The target is phosphomevalonate kinase from Eumetazoa.

Target sequence: MGSIRHFVVIISGKRKSGKDYISSKLLACLGPNKCAILPLSGPLKKQYAKDHNLDFDRLLDATEYKEHYRQDMIQWGEEKRNQDPGYFCRLATEGEGSEKDIWIISDARRLSDVVYFRDKYKEDVITIRVEADLSVRQQRGFVFTEGIDDAESECGLDSGCNWDIVIYNNNNQEKLEDSISKILKRIPSTS

Starting minibinder sequence: QSDEEIIDFFLQLLDNGNKKQFIKYYRKFRKSGDKSLTYQIYIILQMYLEEQNEDFDFFDDFFQ

A model of the two together, with the target as the first chain:
């Protein structure tokens, strides 16, 4: 039987928007027995190391070993996505945590990542964009970093996607709690 | 304590910038805590570190 039904929550936002905090709060509220965060980046790094006969543990490290392979790993990942836009999404749905009823995807970087889940899971997907004013992000420690914040992996969802919910996270705890409650109401196992 | 309380405890440490305390309690929790929850707490830390542009990685339980 392969028909375990999953509900997919896609959460997107810029660095210091609070998207990772919201993802983690949703996990806390839903419980780790029912819900898991499925990272897309983990399968990419693990598969790259396997395909290139490299030490995966060192690729997770901020050493010269990781920096030596950084550009090649980025280009390799792009090549894989060009051949199969859903490759890393599929690997994530087959990995650790994928047995849970509810999946949180918080590191989607491209429209094709969103399309993969929408096409496969249809109405069992909700897409959420988390916005925060630049000044608020800066208060949270955001410092624009050339080569990262202007990269496709950070800017690829700035346009072209219709979000089911847009959240404005500008240091208002009551509004943040209301937004989390709104999301929870859209997830089947909480109603 | 409940799973929600455990996750909130770790989130509060990150909110306060207490990365060293997070790692200290994570290592302690890893020894005796639920394996599925331990993995999710690890993912929470990795997301936080990536957001900071900090490639600081202490170990690799992510794939173990």
């Amino acid at each position: 039987m392969g028909s375990i039904r999953h509900f997919v929550v896609i959460i997107s936002g810029k660095r210091k928007s609070g998207k990772d905090y919201i993802s983690s709060k949703l996990l806390a509220c839903l419980g780790p027995n029912k819900c898991a965060i499925l990272p897309l980046s983990g399968p990419l790094k693990k598969q790259y190391a396997k395909d290139h006969n490299l030490d995966f543990d060192r690729l997770l490290d901020a050493t010269e070993y990781k920096e030596h392979y950084r550009q090649d790993m980025i280009q390799w990942g792009e090549e894989k996505r060009n051949q199969d836009p859903g490759y890393f999404c599929r690997l994530a749905t087959e990995g650790e945590g994928s047995e849970k009823d509810i999946w949180i995807i918080s590191d989607a970087r491209r429209l094709s990542d969103v399309v993969y889940f929408r096409d496969k899971y249809k109405e069992d997907v909700i897409t959420i964009r988390v916005e925060a004013d630049l000044s608020v992000r800066q208060q949270r420690g955001f410092v624009f970093t050339e080569g990262i914040d202007d990269a496709e992996s950070e800017c690829g969802l700035d346009s072209g996607c219709n979000w089911d919910i847009v959240i404005y996270n500008n240091n208002n705890q009551e509004k943040l709690e209301d937004s989390i409650s709104k999301i929870l109401k859209r997830i089947p196992s909480t109603s | 304590q409940s799973d929600e309380e455990i996750i909130d405890f770790f989130l509060q440490l990150l909110d306060n910038g207490n990365k060293k305390q997070f790692i200290k309690y994570y290592r302690k929790f890893r020894k005796s805590g639920d394996k599925s929850l331990t993995y999710q707490i690890y993912i929470i830390l990795q997301m936080y570190l990536e957001e900071q542009n900090e490639d600081f990685d202490f170990f690799d339980d992510f794939f173990q």

All structures and binding outcomes here are computed predictions, not measurements.

## Mutant 1: positions 50 and 60

Binder Glu50, in helix 3, only grazes target Ser41, while Asp60, in helix 4, rests against target Leu60. What does Glu50→Tyr + Asp60→Ile do?

Prediction: Modeled binding is essentially unchanged, so the starting design remains the running best. The binder shifts, with Tyr50 meeting target Arg15 and Arg109 and hydrogen bonding to Glu154. Ile60 touches target Phe56 as well as Leu60. Binder Gln52 loses its hydrogen bond to target Lys16, so gains and losses may cancel.

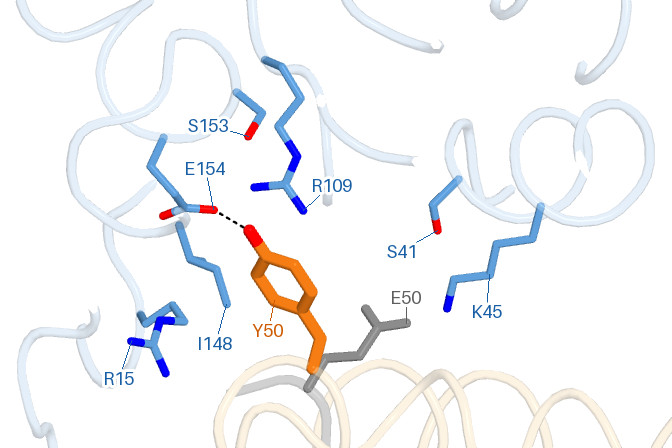
Glu50→Tyr, with the old side chain in gray, the new one in orange, and target residues including Arg15, Arg109 and Glu154 in blue. Only one of the repeated predictions is pictured each time, with dashes for its possible hydrogen bonds; some don't hold up in repeat predictions, and the text doesn't count them.

## Mutant 2: positions 4 and 43

The binder's Glu4, in helix 1, lies against target Ala28, and its Ile43, in helix 3, against target Ile37 and Pro39. How does Glu4→Ile + Ile43→Phe fare?

Prediction: The mutant is far inferior by the score and is dropped. No reliable bound structure emerges. The phenyl ring may be too bulky for its site, but either substitution could be responsible.

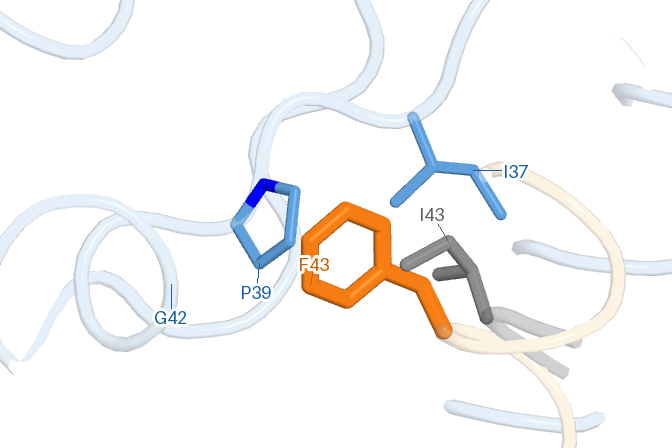
Ile43→Phe beside target Ile37, Pro39 and Gly42.

## Mutant 3: positions 11 and 40

Binder Leu11, in helix 1, contacts target Tyr21, Ser24 and Lys25. Gln40, in helix 3, touches target Leu27, Ala36 and Ile37 and hydrogen bonds to the Ile37 backbone. What follows from Leu11→Thr + Gln40→Arg?

Prediction: Computed affinity is much lower, and the running best stands. The binder cannot be placed with confidence. Threonine offers less nonpolar surface and arginine may fit poorly against the target strand, though their effects cannot be separated.

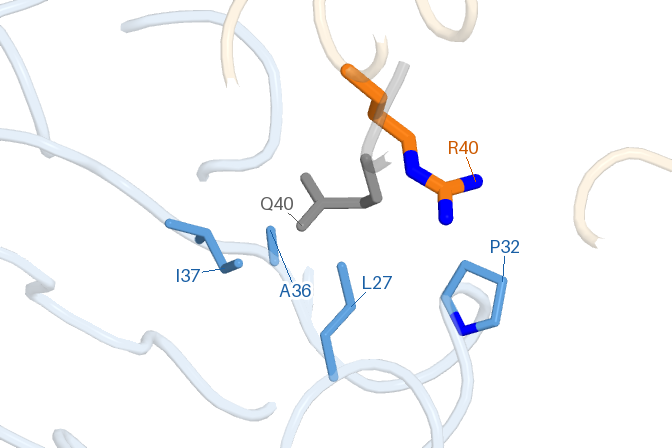
Gln40→Arg with target Leu27, Pro32, Ala36 and Ile37.

## Mutant 4: position 60

The binder's Asp60 holds a charged group against the target's nonpolar Leu60. What happens with Asp60→Leu alone?

Prediction: Modeled binding is improved, and this becomes the running best. In a shifted pose, the new leucine nestles against target Phe56, Leu59 and Leu60, while binder Glu51 and Asp55 gain salt bridges to target Lys19 and Lys45, respectively. The greasy patch probably suits leucine better than a carboxylate. Isoleucine brought no net gain in mutant 1, perhaps because of its different branching or the accompanying Tyr50.

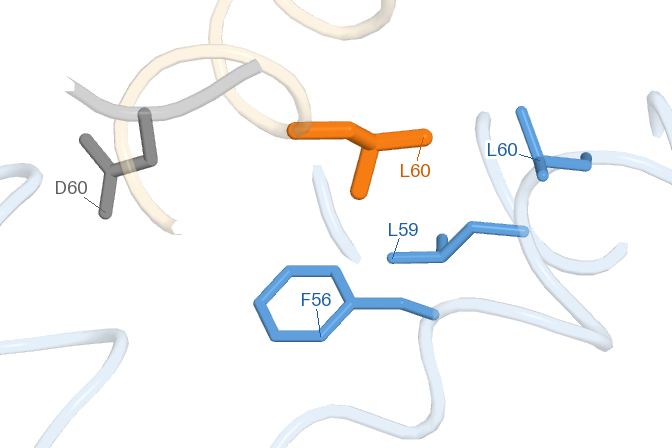
Asp60→Leu near target Phe56, Leu59 and Leu60, with the old binder laid onto the new pose.

## Mutant 5: position 56

In helix 4, the binder's own Phe56 sits among target Leu59, Lys66, Tyr69 and Met73. What is the effect of Phe56→Met?

Prediction: The substitution is expected to reduce affinity and is not kept. Methionine finds no stable contact with the target, and binder Glu50 and Glu51 lose their respective links to target Ser41 and Lys19. A rigid, flat ring seems to fill this site better than a flexible chain, although both are hydrophobic.

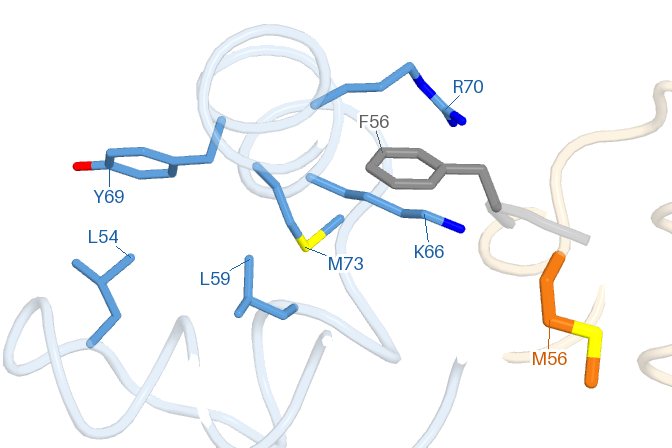
Phe56→Met among target residues including Leu59, Lys66, Tyr69 and Met73.

## Mutant 6: position 52

Binder Gln52, at the end of helix 3, hydrogen bonds to target Lys16. How does Gln52→Glu compare?

Prediction: Computed affinity is lower, so glutamine stays. Glu52 forms a salt bridge with Lys16, but binder Glu51 loses its bridge to target Lys19, and binder Phe56 loses contact with target Tyr69 and Met73. The new charge pair apparently does not repay those losses.

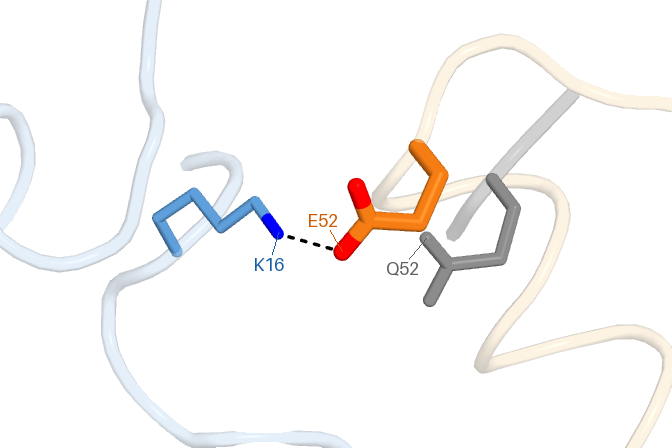
Gln52→Glu next to target Lys16.

## Mutant 7: positions 3 and 43

Binder Asp3, early in helix 1, touches target Pro32, and Ile43 leans on target Ile37 and Pro39. What comes of Asp3→Ser + Ile43→Val?

Prediction: The pair is predicted to be neutral and is not carried forward. Both smaller residues keep the same partners, which suggests that these positions tolerate a modest trim.

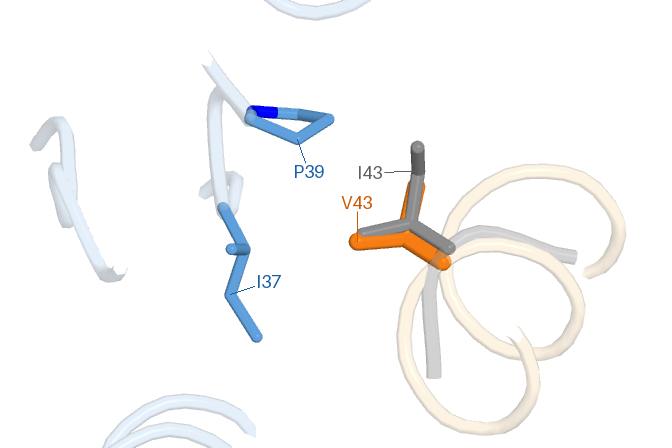
Ile43→Val beside target Ile37 and Pro39.

## Mutant 8: positions 46 and 53

Binder Gln46, in helix 3, just brushes target Lys45. Asn53, in the following loop, hydrogen bonds to target Thr145 and, through its backbone, to target Arg70. What does Gln46→Tyr + Asn53→Ser do?

Prediction: The mutant is about level by the score, leaving the running best in place. Tyr46 lies against target Pro39 and Lys45 and hydrogen bonds to Ser41, Gly42 and Lys45. Ser53 keeps the backbone bond but lets go of Thr145, and binder Glu51 and Gln52 lose contacts too. These losses may offset what the tyrosine adds.

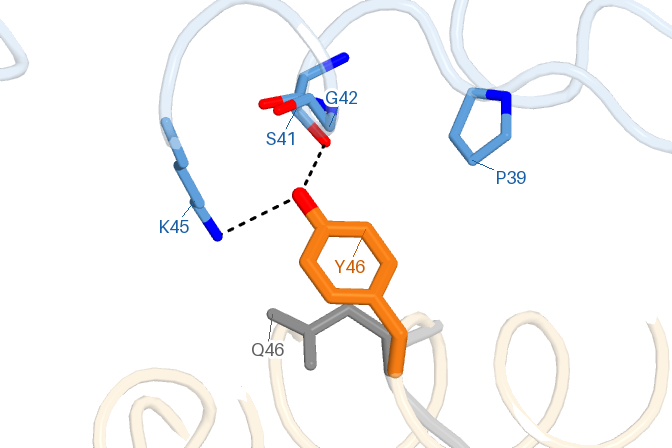
Gln46→Tyr with target Pro39, Ser41, Gly42 and Lys45.

## Mutant 9: positions 51 and 57

Binder Glu51, late in helix 3, hydrogen bonds to target Arg15 and Lys16 and pairs with Lys19, but sits near the like-charged Asp20. Binder Asp57, in helix 4, forms a salt bridge with target Lys66. How does Glu51→Asp + Asp57→Leu fare?

Prediction: Modeled affinity is higher, and both substitutions join the running best. Asp51 keeps the hydrogen bonds and switches its salt bridge to Lys16, still close to Asp20. Leu57 makes no lasting target contact. Binder Asn53 now engages target Arg15, and Glu50 leans on target Lys45. The shorter acid may seat this region better, though neither substitution is tested alone.

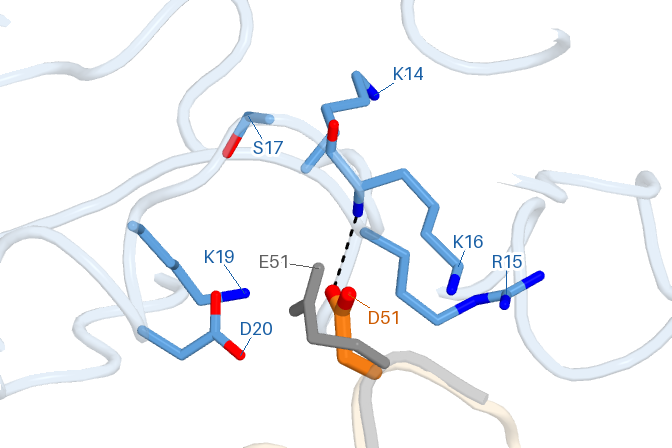
Glu51→Asp near target residues including Arg15, Lys16, Lys19 and Asp20.

## Mutant 10: positions 4 and 51

The binder's Glu4 touches target Ala28, while its Asp51 holds target Arg15 and Lys16. What follows from Glu4→Lys + Asp51→Gly?

Prediction: Computed binding is sharply reduced, and the pair is discarded. Lys4 still touches Ala28 but brings a positive charge near target Lys25. Gly51 retains only the backbone hydrogen bond to Arg15, and binder Glu50 loses target Ser41 and Lys45. Charge repulsion, the missing acid and glycine's flexibility in a helix could all contribute.

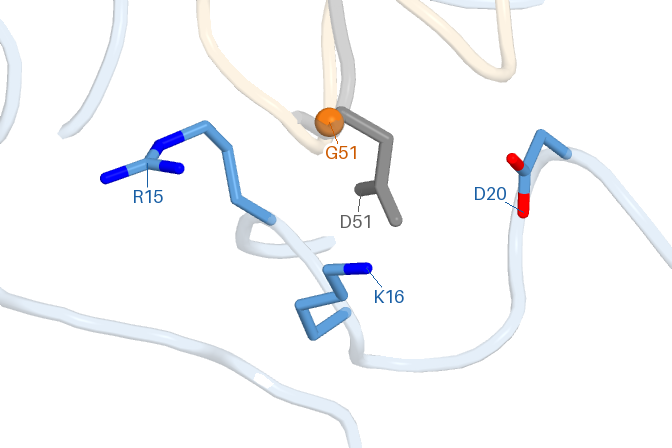
Asp51→Gly with target Arg15, Lys16 and Asp20.

## Mutant 11: positions 7 and 37

Binder Ile7, in helix 1, covers target Leu27, Ala28 and Pro32, and binder Leu37, in helix 3, also meets that proline. What happens with Ile7→Leu + Leu37→Lys?

Prediction: The pair is predicted to be strongly deleterious and is left behind. There is no trustworthy pose to inspect. Reshaping one side chain and charging the other plausibly disrupts this nonpolar patch.

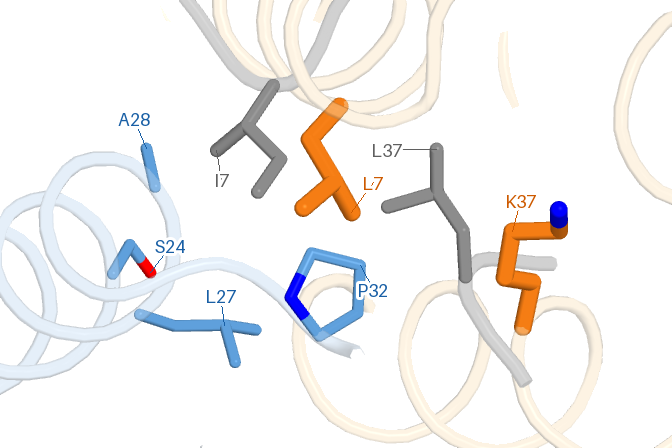
Ile7→Leu + Leu37→Lys with target Ser24, Leu27, Ala28 and Pro32.

## Mutant 12: position 40

Binder Gln40 still rests on target Leu27, Ala36 and Ile37, with a hydrogen bond to the Ile37 backbone. What is the effect of Gln40→Trp?

Prediction: Tryptophan is inferior by the score, so Gln40 remains. The ring adds contacts with target Pro32 and Gly97 but gives up the hydrogen bond. Binder Ser36, Leu37 and Met47 also lose contact with target Lys100, Pro32 and Asp20, respectively. A compact amide that satisfies the target backbone probably matters more than bulk, which also fits the arginine in mutant 3.

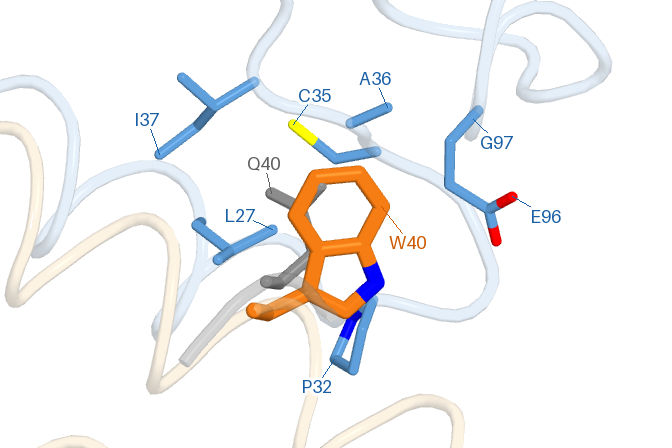
Gln40→Trp among target residues including Leu27, Pro32, Ala36, Ile37 and Gly97.

## Mutant 13: positions 36 and 53

Binder Ser36, in helix 3, hydrogen bonds to target Lys100. Asn53 now hydrogen bonds to target Arg15, Arg70 and Thr145 and touches Ile148. How does Ser36→Asp + Asn53→Leu compare?

Prediction: This mutant is expected to enhance affinity and becomes the running best. Asp36 forms a salt bridge with Lys100, despite the nearby target Glu99. Leu53 keeps the backbone bond to Arg70 and fits against target Arg15, Arg70, Thr145 and Ile148. Arginine has a nonpolar stem, which may help leucine suit this site. The gain could come from either substitution or both.

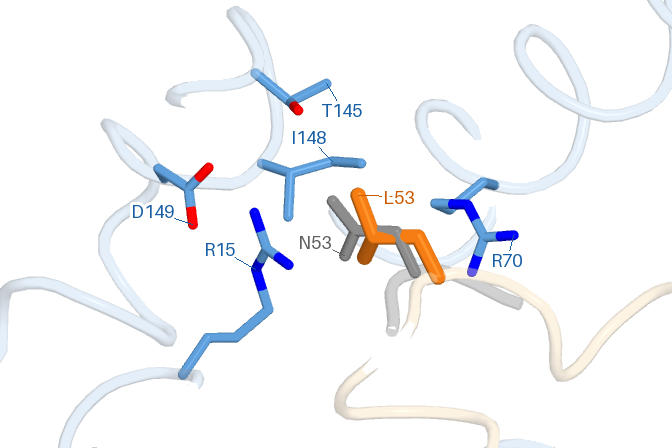
Asn53→Leu with target Arg15, Arg70, Thr145, Ile148 and Asp149.

## Mutant 14: positions 3 and 61

Binder Asp3 touches target Pro32, whereas binder Asp61, in helix 4, has no consistent partner on the target. What comes of Asp3→Leu + Asp61→Gly?

Prediction: Modeled affinity is far lower, and neither substitution is kept. No dependable complex results, and the sparse original contacts do not explain why. One possibility is that glycine destabilizes helix 4.

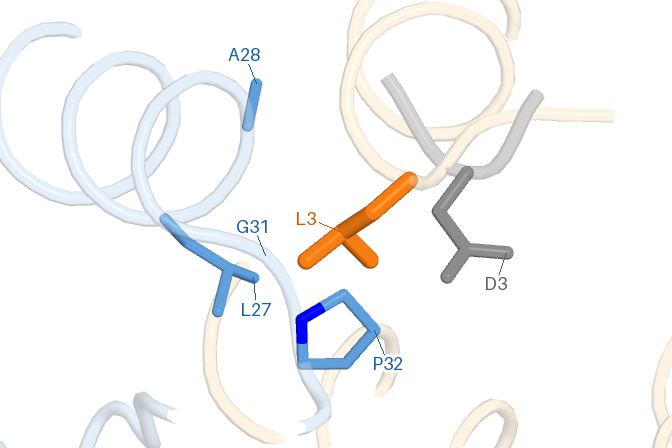
Asp3→Leu near target Leu27, Ala28, Gly31 and Pro32, with the mutant laid onto the earlier design's pose.

## Mutant 15: positions 36 and 44

In the binder's helix 3, Asp36 pairs with target Lys100 near Glu99, and Ile44 rests on target Ser24. What does Asp36→Lys + Ile44→Ala do?

Prediction: Computed binding is greatly reduced, so the running best is retained. The binder's placement is too uncertain to read contacts from. Lysine would presumably repel Lys100, and alanine could leave a gap at Ser24, but the share of each is unknown.

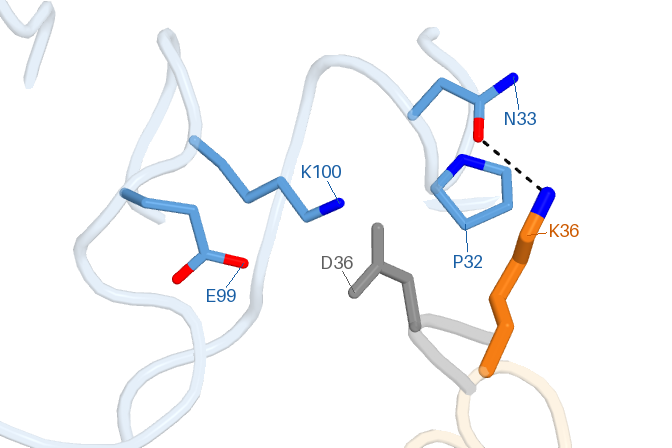
Asp36→Lys with target Pro32, Asn33, Glu99 and Lys100.

## What the predictions favor

The overall best is mutant 13, whose predicted binding is much improved over the start. It carries Ser36→Asp + Glu51→Asp + Asn53→Leu + Asp57→Leu + Asp60→Leu.

Final sequence: QSDEEIIDFFLQLLDNGNKKQFIKYYRKFRKSGDKDLTYQIYIILQMYLEDQLEDFLFFLDFFQ

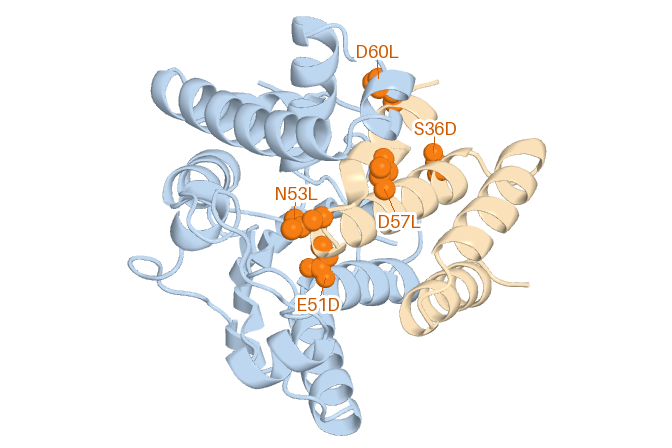
The final complex, with the target in pale blue, the binder in pale orange, and side chains that differ from the start as orange spheres.

The clearest preferences come from single substitutions. The predictions favor leucine at binder position 60, against target Phe56, and an aromatic ring at binder position 56, against target Tyr69 and Met73. They also favor glutamine at 40, for the target's Ile37 backbone, and at 52, for its Lys16.

Paired substitutions suggest, less directly, aspartates at binder positions 36 and 51, facing target Lys100 and Lys16, and leucine at 53. Binder Ile7, Leu11, Leu37, Ile43 and Ile44 supply a nonpolar face along the target from Ser24 to Pro39, with valine tolerated at 43.

The predictions argue against adding charge or bulk to that face, placing lysines near target Lys25 or Lys100, or putting glycine in the binder's helices, although each warning rests on paired changes. Above all, they favor additions that leave the existing anchors in place, since contacts gained at one site often come with losses at another.